Client: My target is a DUF551 domain-containing protein from Janthinobacterium: MSKLIEWAPVVRDTNGSYVHPDLPAIDDGDVENVKKWLQSHGLLMQMVWMKSDAPAMFDSHGDGDPCAIAAWQPAPPAGDDWFLLALHESEDGPVAWFARRAPVAQ

The starting nanobody, numbered sequentially along its chain, is: DVQLVESGGGSVQAGGSLRLSCAASGKTSFIYAMGWFRQAPGKEREGVAAGNRTLGTTYYADSVKGRFTVSLDNAENTVYLQMNSLKPEDTALYYCAASRNIFLTTIREEKYHYWGQGTQVTVSS

A model of the two together, with the target as the first chain:
Amino acid sequence: MSKLIEWAPVVRDTNGSYVHPDLPAIDDGDVENVKKWLQSHGLLMQMVWMKSDAPAMFDSHGDGDPCAIAAWQPAPPAGDDWFLLALHESEDGPVAWFARRAPVAQ
Amino acid sequence: DVQLVESGGGSVQAGGSLRLSCAASGKTSFIYAMGWFRQAPGKEREGVAAGNRTLGTTYYADSVKGRFTVSLDNAENTVYLQMNSLKPEDTALYYCAASRNIFLTTIREEKYHYWGQGTQVTVSS
Repeated sequence: MSKLIEWAPVVRDTNGSYVHPDLPAIDDGDVENVKKWLQSHGLLMQMVWMKSDAPAMFDSHGDGDPCAIAAWQPAPPAGDDWFLLALHESEDGPVAWFARRAPVAQ
Repeated sequence: DVQLVESGGGSVQAGGSLRLSCAASGKTSFIYAMGWFRQAPGKEREGVAAGNRTLGTTYYADSVKGRFTVSLDNAENTVYLQMNSLKPEDTALYYCAASRNIFLTTIREEKYHYWGQGTQVTVSS
């Protein structure tokens, strides 16, 4: 029986980054392996980008301000029951990962 | 950008200990993992030990488990390698490396984005 990952309190590290405490260490850290793990646990995932969510803050972040990520509170995607999985800097800018349970198969 | 500076290399007799340090500078907020690789003459570079600062995990090559300990000081953006019970086969050029991948749980060199110049460790019998 698969264990259910669910909402947890968000505790960010000193740089403002976050990884959900029940997300296991996944071999090689490949994004596709993380997505496969989520799918195998019945979860949908959506990324929220700072560039879209908080464009003024994104412009300040582009000046190398490390505090911008710590101040960012990304809005969940539309709908209910989204919870934060991860929040971090990436090559394409700051990103937040949200998850929710997949609809029950009909 | 990111610069990595290793220190602590040197010569030691078998059974001895050394502690390597590597300090990161520059845009270090993008660094989620730091670790150590080594290359002996005539051999491929291999992963030794690394840690992920957000996940809080560490990982080791089988050949060094129980003898080497990697640790991170997030406030100083520094990774350490404590090397105990050194053997002649540990002789190598040791490289510090860092990764921007927050999920990283491996010591495969293609996952590491920044590299130091290396520090020599020589273990005599």

How does it sit?

Consultant: All structures and binding effects here are predictions and may be mistaken. The binder's CDR3 lays Ile102 and Phe103 into a largely hydrophobic target patch including Val19, Leu23, Val34 and Trp97, while Arg100 and Arg108 form salt bridges with target Glu91 and Asp28. CDR1 meets target Glu89, and CDR2 touches target Asp13 and Val19.

Client: The first round mutates binder Thr54 to Val, Leu55 to Arg and Asn101 to Ser. What happens?

Consultant: Predicted binding is stronger, making this the parent sequence. In CDR2, Val54 trades a hydrogen bond to target Asp13 for packing along Ser17, Tyr18 and Val19. Arg55 still touches target Val19, and its long side chain donates hydrogen bonds to the Leu23 and Pro24 backbone. Position 101 loses its bond to target Gly29, so CDR2 plausibly supplies the gain.

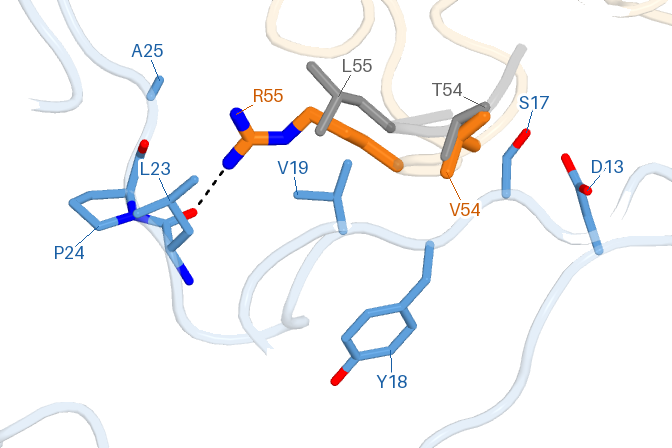
Thr54 to Val and Leu55 to Arg near target Ser17, Val19 and Pro24, with old side chains gray, new ones orange and target residues blue. The close-ups each come from a single predicted structure, whose polar contacts are dashed; the text counts only contacts that most of the models share.

Client: What about Phe30 to Ile, Tyr32 to His and Phe103 to Leu?

Consultant: This ranks higher and becomes the parent sequence. The pose shifts: Leu103 gives up target Val34 and Ala86 but reaches Ile26 and Asp28, and binder Ser101 and the Ile102 backbone now hydrogen-bond to that aspartate. In CDR1, Ile30 adds target Ser90, while His32 leaves His88 but retains the bond to the Glu89 backbone. The smaller side chains may let the loops settle better.

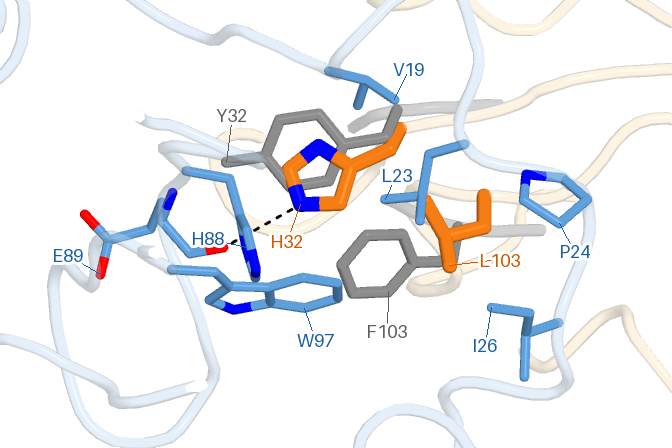
Phe103 to Leu and Tyr32 to His, with target Ile26, Glu89 and Trp97.

Client: And Ala33 to Leu with Thr105 to Leu?

Consultant: The pair is predicted to be advantageous and is carried forward. Position 33 makes no steady contact either way, and Leu105 only grazes target Ala25, where threonine packed. The benefit may be indirect: binder Leu104 now rests on target Ile26 and Asp27, and the Leu103 backbone bonds to Asp28.

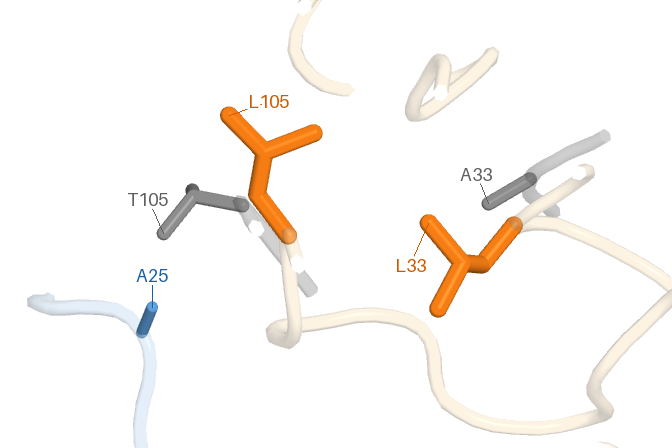
Thr105 to Leu and Ala33 to Leu, with target Ala25.

Client: Suppose we revert Val54 to Thr, Arg55 to Leu and Ser101 to Asn?

Consultant: Predicted binding is far weaker, so the parent sequence stays. No reliable pose emerges. The CDR2 grip on target Ser17 through Pro24 and the serine's bond to Asp28 probably matter in this arrangement.

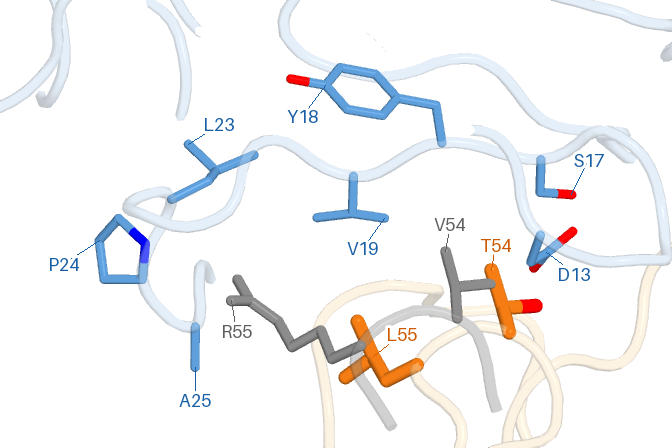
Arg55 to Leu and Val54 to Thr beside target Tyr18, Val19 and Pro24.

Client: Leu104 to Val alone?

Consultant: It is predicted to bind more weakly. Leucine lies against target Ile26 and Asp27, whereas valine merely brushes that loop, and binder Ser101 loses its bond to Asp28. Valine seems too short.

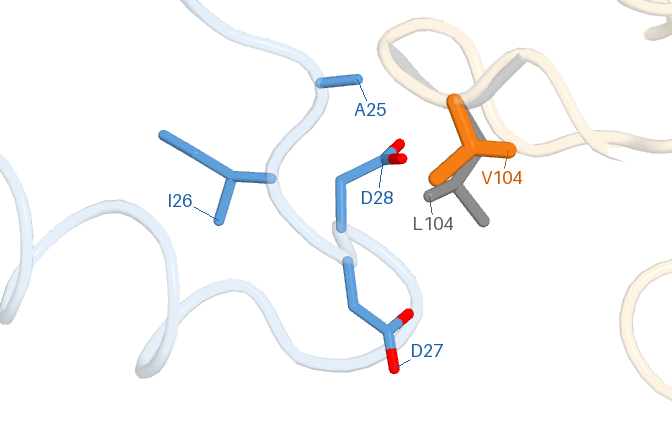
Leu104 to Val against target Ala25 through Asp28.

Client: How do Ser101 to Ile, Ile102 to Val and Leu103 to Ile fare?

Consultant: They rank much lower. Ile101 packs on target Asp28 but has no hydroxyl to bond with it. Val102 loses target Val19 and Trp97, and Ile103 loses Leu23, suggesting a poorer fit to the hydrophobic patch.

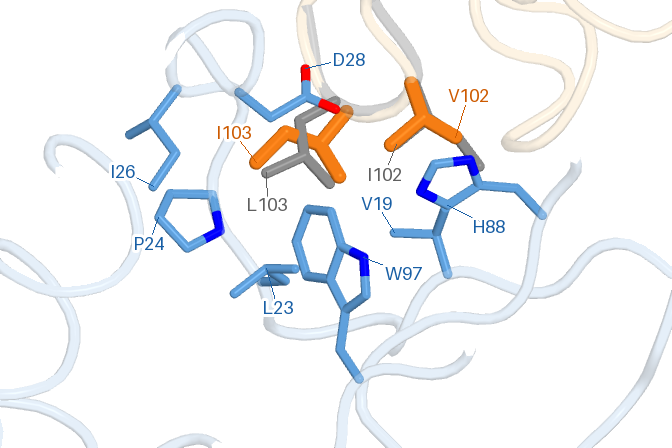
Leu103 to Ile and Ile102 to Val among target Val19, Leu23 and Trp97.

Client: Arg53 to His, Val54 to His and Tyr114 to Lys?

Consultant: The set is predicted to be very damaging. His54 bonds to target Asp13 but abandons Ser17 and Tyr18, and binder Ile102 and Leu103 slip off Val19. Positions 53 and 114 lose only faint contacts, so lost packing is the likelier cause.

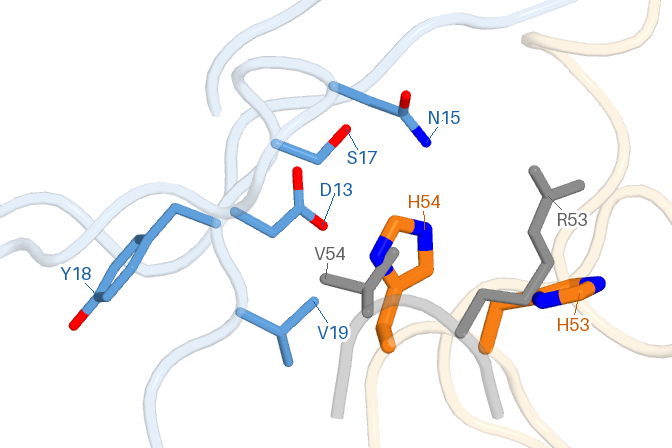
Val54 to His and Arg53 to His near target Asp13, Ser17 and Tyr18.

Client: What follows from Ile30 to Trp, Ser101 to Gly and Leu104 to Gln?

Consultant: They are predicted to diminish binding sharply, and the placement becomes uncertain. Tryptophan may crowd target Glu89 and Ser90, glycine lacks the hydroxyl for Asp28, and glutamine puts a polar group by Ile26. Any could be responsible.

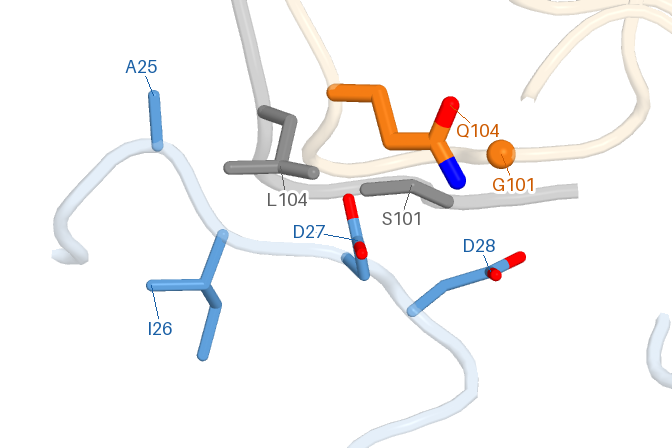
Leu104 to Gln and Ser101 to Gly, with target Ile26, Asp27 and Asp28.

Client: Asn52 to His, in CDR2?

Consultant: This is predicted to boost binding and joins the parent sequence. Neither residue touches the target steadily, and binder Leu103 loses target Val19, so the contacts don't explain the gain.

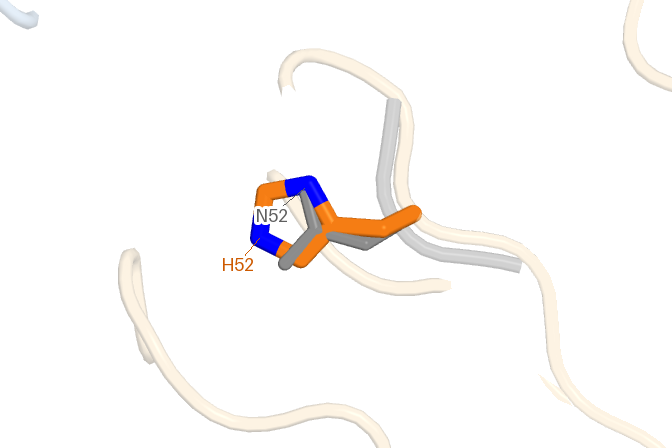
Asn52 to His, with no target residue close enough to draw.

Client: And restoring His32 to Tyr and Leu103 to Phe?

Consultant: That ranks far below the parent sequence. Tyr32 regains target His88 and Phe103 regains Ala86, but the Phe103 backbone bonds to Ile26 instead of Asp28, and binder Ile102 leaves target Trp97. The larger rings may unseat CDR3.

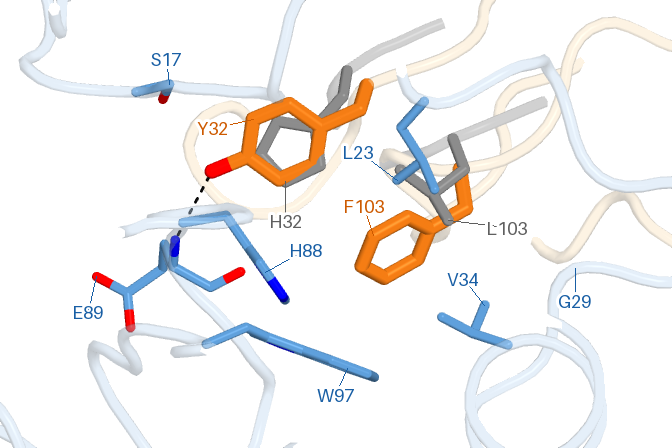
Leu103 to Phe and His32 to Tyr, with target Leu23, His88 and Trp97.

Client: Ile102 to Asp with Leu105 to Asn?

Consultant: The variant is predicted to bind far more weakly, with no convincing pose. Ile102 nestles among target Val19, His88 and Trp97, where burying a charge is probably costly, especially near acidic Asp28. Leu105 has little contact to lose.

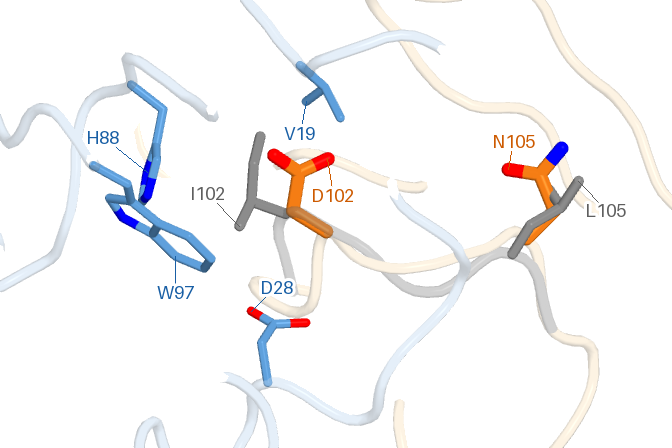
Ile102 to Asp and Leu105 to Asn, laid onto the parent's pose, with target Val19, Asp28, His88 and Trp97.

Client: Leu105 to Asp by itself?

Consultant: It is predicted to be tolerated, ranking about level, and the parent sequence keeps leucine. Both residues just skim target Ala25. Since this position accepts a charge, Asp102 looks the likelier culprit in the previous round.

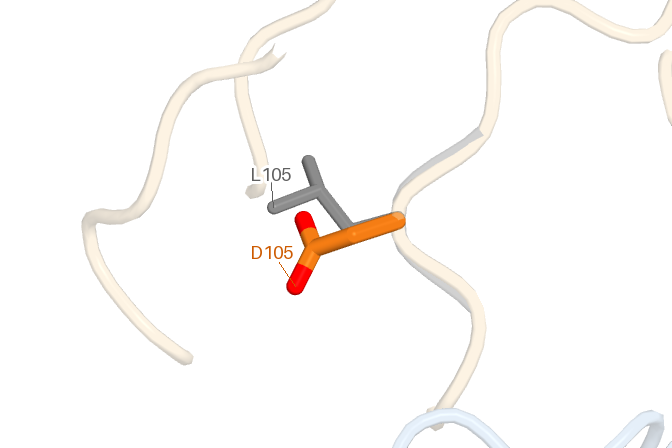
Leu105 to Asp, with no target residue near enough to show.

Client: Arg55 to Leu, Leu103 to Ser and Leu104 to Val?

Consultant: Predicted binding is much weaker. Leu55 cannot hydrogen-bond to the target backbone, little Ser103 retains only Leu23 from the hydrophobic patch, and Val104 hardly reaches Ile26. Binder positions 101 and 102 also release target Asp28. New polar contacts elsewhere apparently cannot compensate.

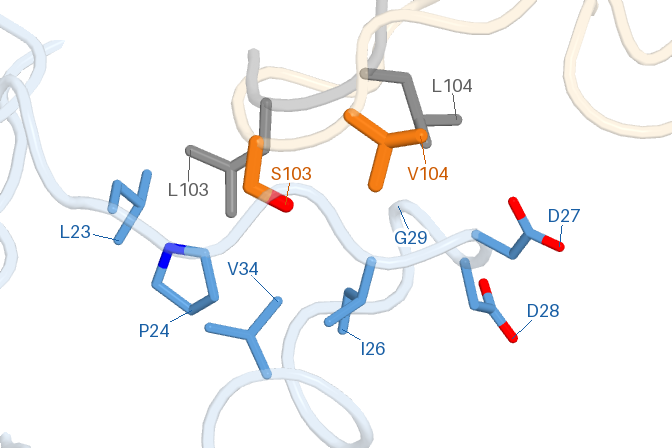
Leu103 to Ser and Leu104 to Val near target Leu23, Ile26 and Val34.

Client: Ile30 to Val, Ser101 to Asn and Leu103 to Ile?

Consultant: These rank far lower. Val30 touches target Glu89 instead of Ser90. Asn101 bonds to the target's Gly29 backbone rather than Asp28, and binder positions 102 and 103 lose their backbone bonds to that aspartate. CDR3 seems to slide out of register.

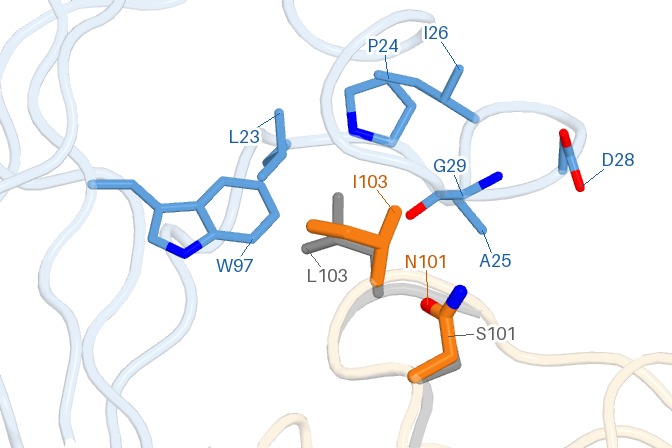
Leu103 to Ile and Ser101 to Asn beside target Ile26, Asp28 and Gly29.

Client: His32 to Arg, Leu104 to Ile and Lys111 to Arg?

Consultant: Together they are predicted to be strongly damaging. Arg32 keeps the bond to target Glu89, Arg111 keeps the salt bridge to Asp27, and Ile104 adds backbone bonds. However, binder Val54 leaves target Ser17 and Tyr18, and binder Ser101 releases Asp28, which may outweigh those additions.

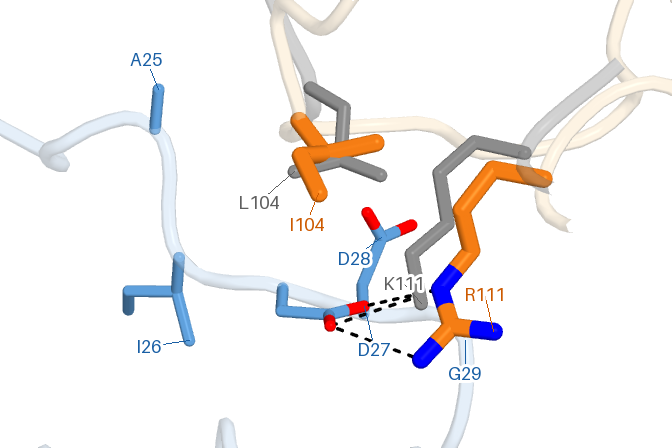
Leu104 to Ile and Lys111 to Arg along target Ile26, Asp27 and Asp28.

Client: Ser29 to Val, Ile102 to Leu and Leu103 to Phe?

Consultant: They are predicted to diminish binding greatly. Val29 touches target Glu89 as serine does, and Phe103 adds Val19 and Ala86, but Leu102 misses Trp97. As in the earlier return to phenylalanine, the ring may displace its neighbor from that tryptophan.

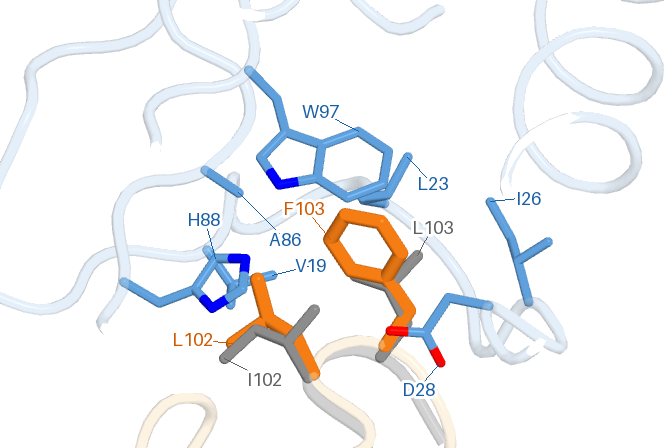
Leu103 to Phe and Ile102 to Leu among target Val19, Ala86 and Trp97.

Client: Leu105 to Phe with Tyr114 to Asn?

Consultant: The pair ranks lower. Phe105 still only grazes target Ala25, and Asn114 loses tyrosine's light touch on Glu91. The cost may be indirect, as binder Ser101 comes off target Asp28 and binder Leu104 off Ile26.

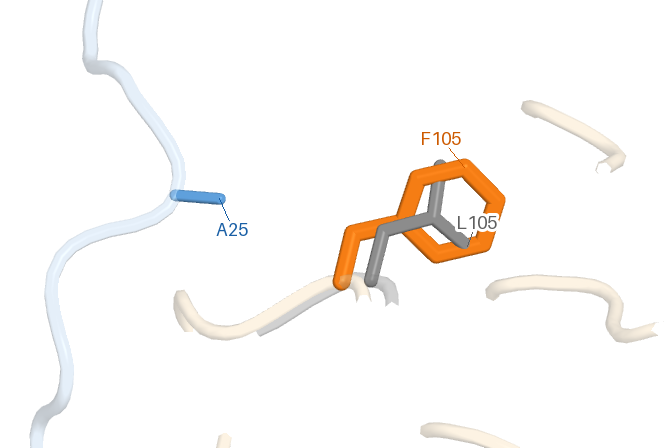
Leu105 to Phe beside target Ala25.

Client: Arg55 to Thr with Ile102 to Val?

Consultant: Predicted binding is weaker. Thr55 stays on target Val19 but loses the bonds to the Leu23 and Pro24 backbone, probably for lack of reach. The shorter Val102 loses target Val19, and binder Leu103 leaves Leu23.

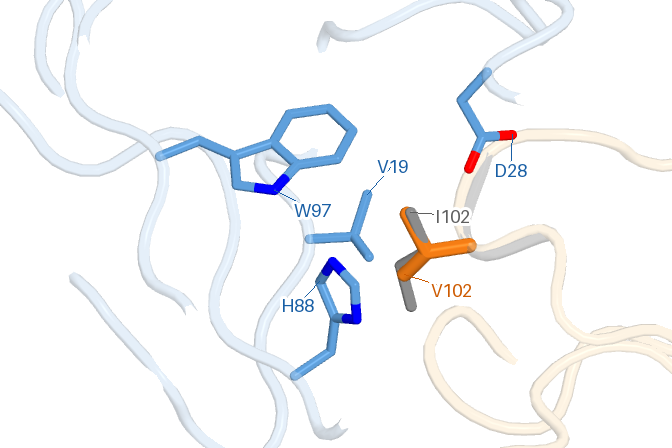
Ile102 to Val, with target Val19, Asp28, His88 and Trp97.

Client: Which design comes out best?

Consultant: The parent sequence after Asn52 to His, which ranks far above the start and has a confidently predicted interface: DVQLVESGGGSVQAGGSLRLSCAASGKTSIIHLMGWFRQAPGKEREGVAAGHRVRGTTYYADSVKGRFTVSLDNAENTVYLQMNSLKPEDTALYYCAASRSILLLTIREEKYHYWGQGTQVTVSS

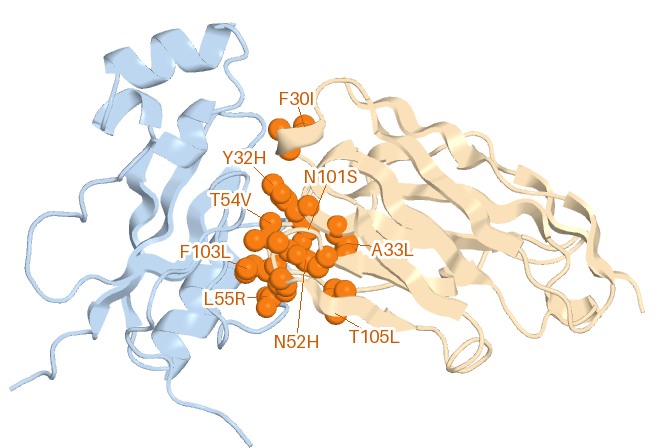
The final complex, target pale blue and binder pale orange, with side chains that differ from the start as orange spheres.

Client: So what does this target want?

Consultant: The predictions favor an aliphatic CDR3 core: Ile102 on target Val19, His88 and Trp97, Leu103 on Leu23, Ile26, Val34 and Trp97, and Leu104 on Ile26 and Asp27. Target Asp28 anchors it through hydrogen bonds from binder Ser101 and the backbone of 102 and 103, while binder Arg100 and Lys111 pair with target Glu91 and Asp27.

In CDR2, they favor a compact hydrophobic Val54 and a long hydrogen-bond donor, Arg55, together with the unexplained His52. In CDR1, Ile30 and His32 suit target Ser90 and Glu89.

They disfavor shortened or polar side chains at 102 through 104, a ring at 103 in this pose, and changes that loosen the hold on target Asp28, although most of that evidence comes from combined mutations. Binder position 105 appears freer, accepting even aspartate.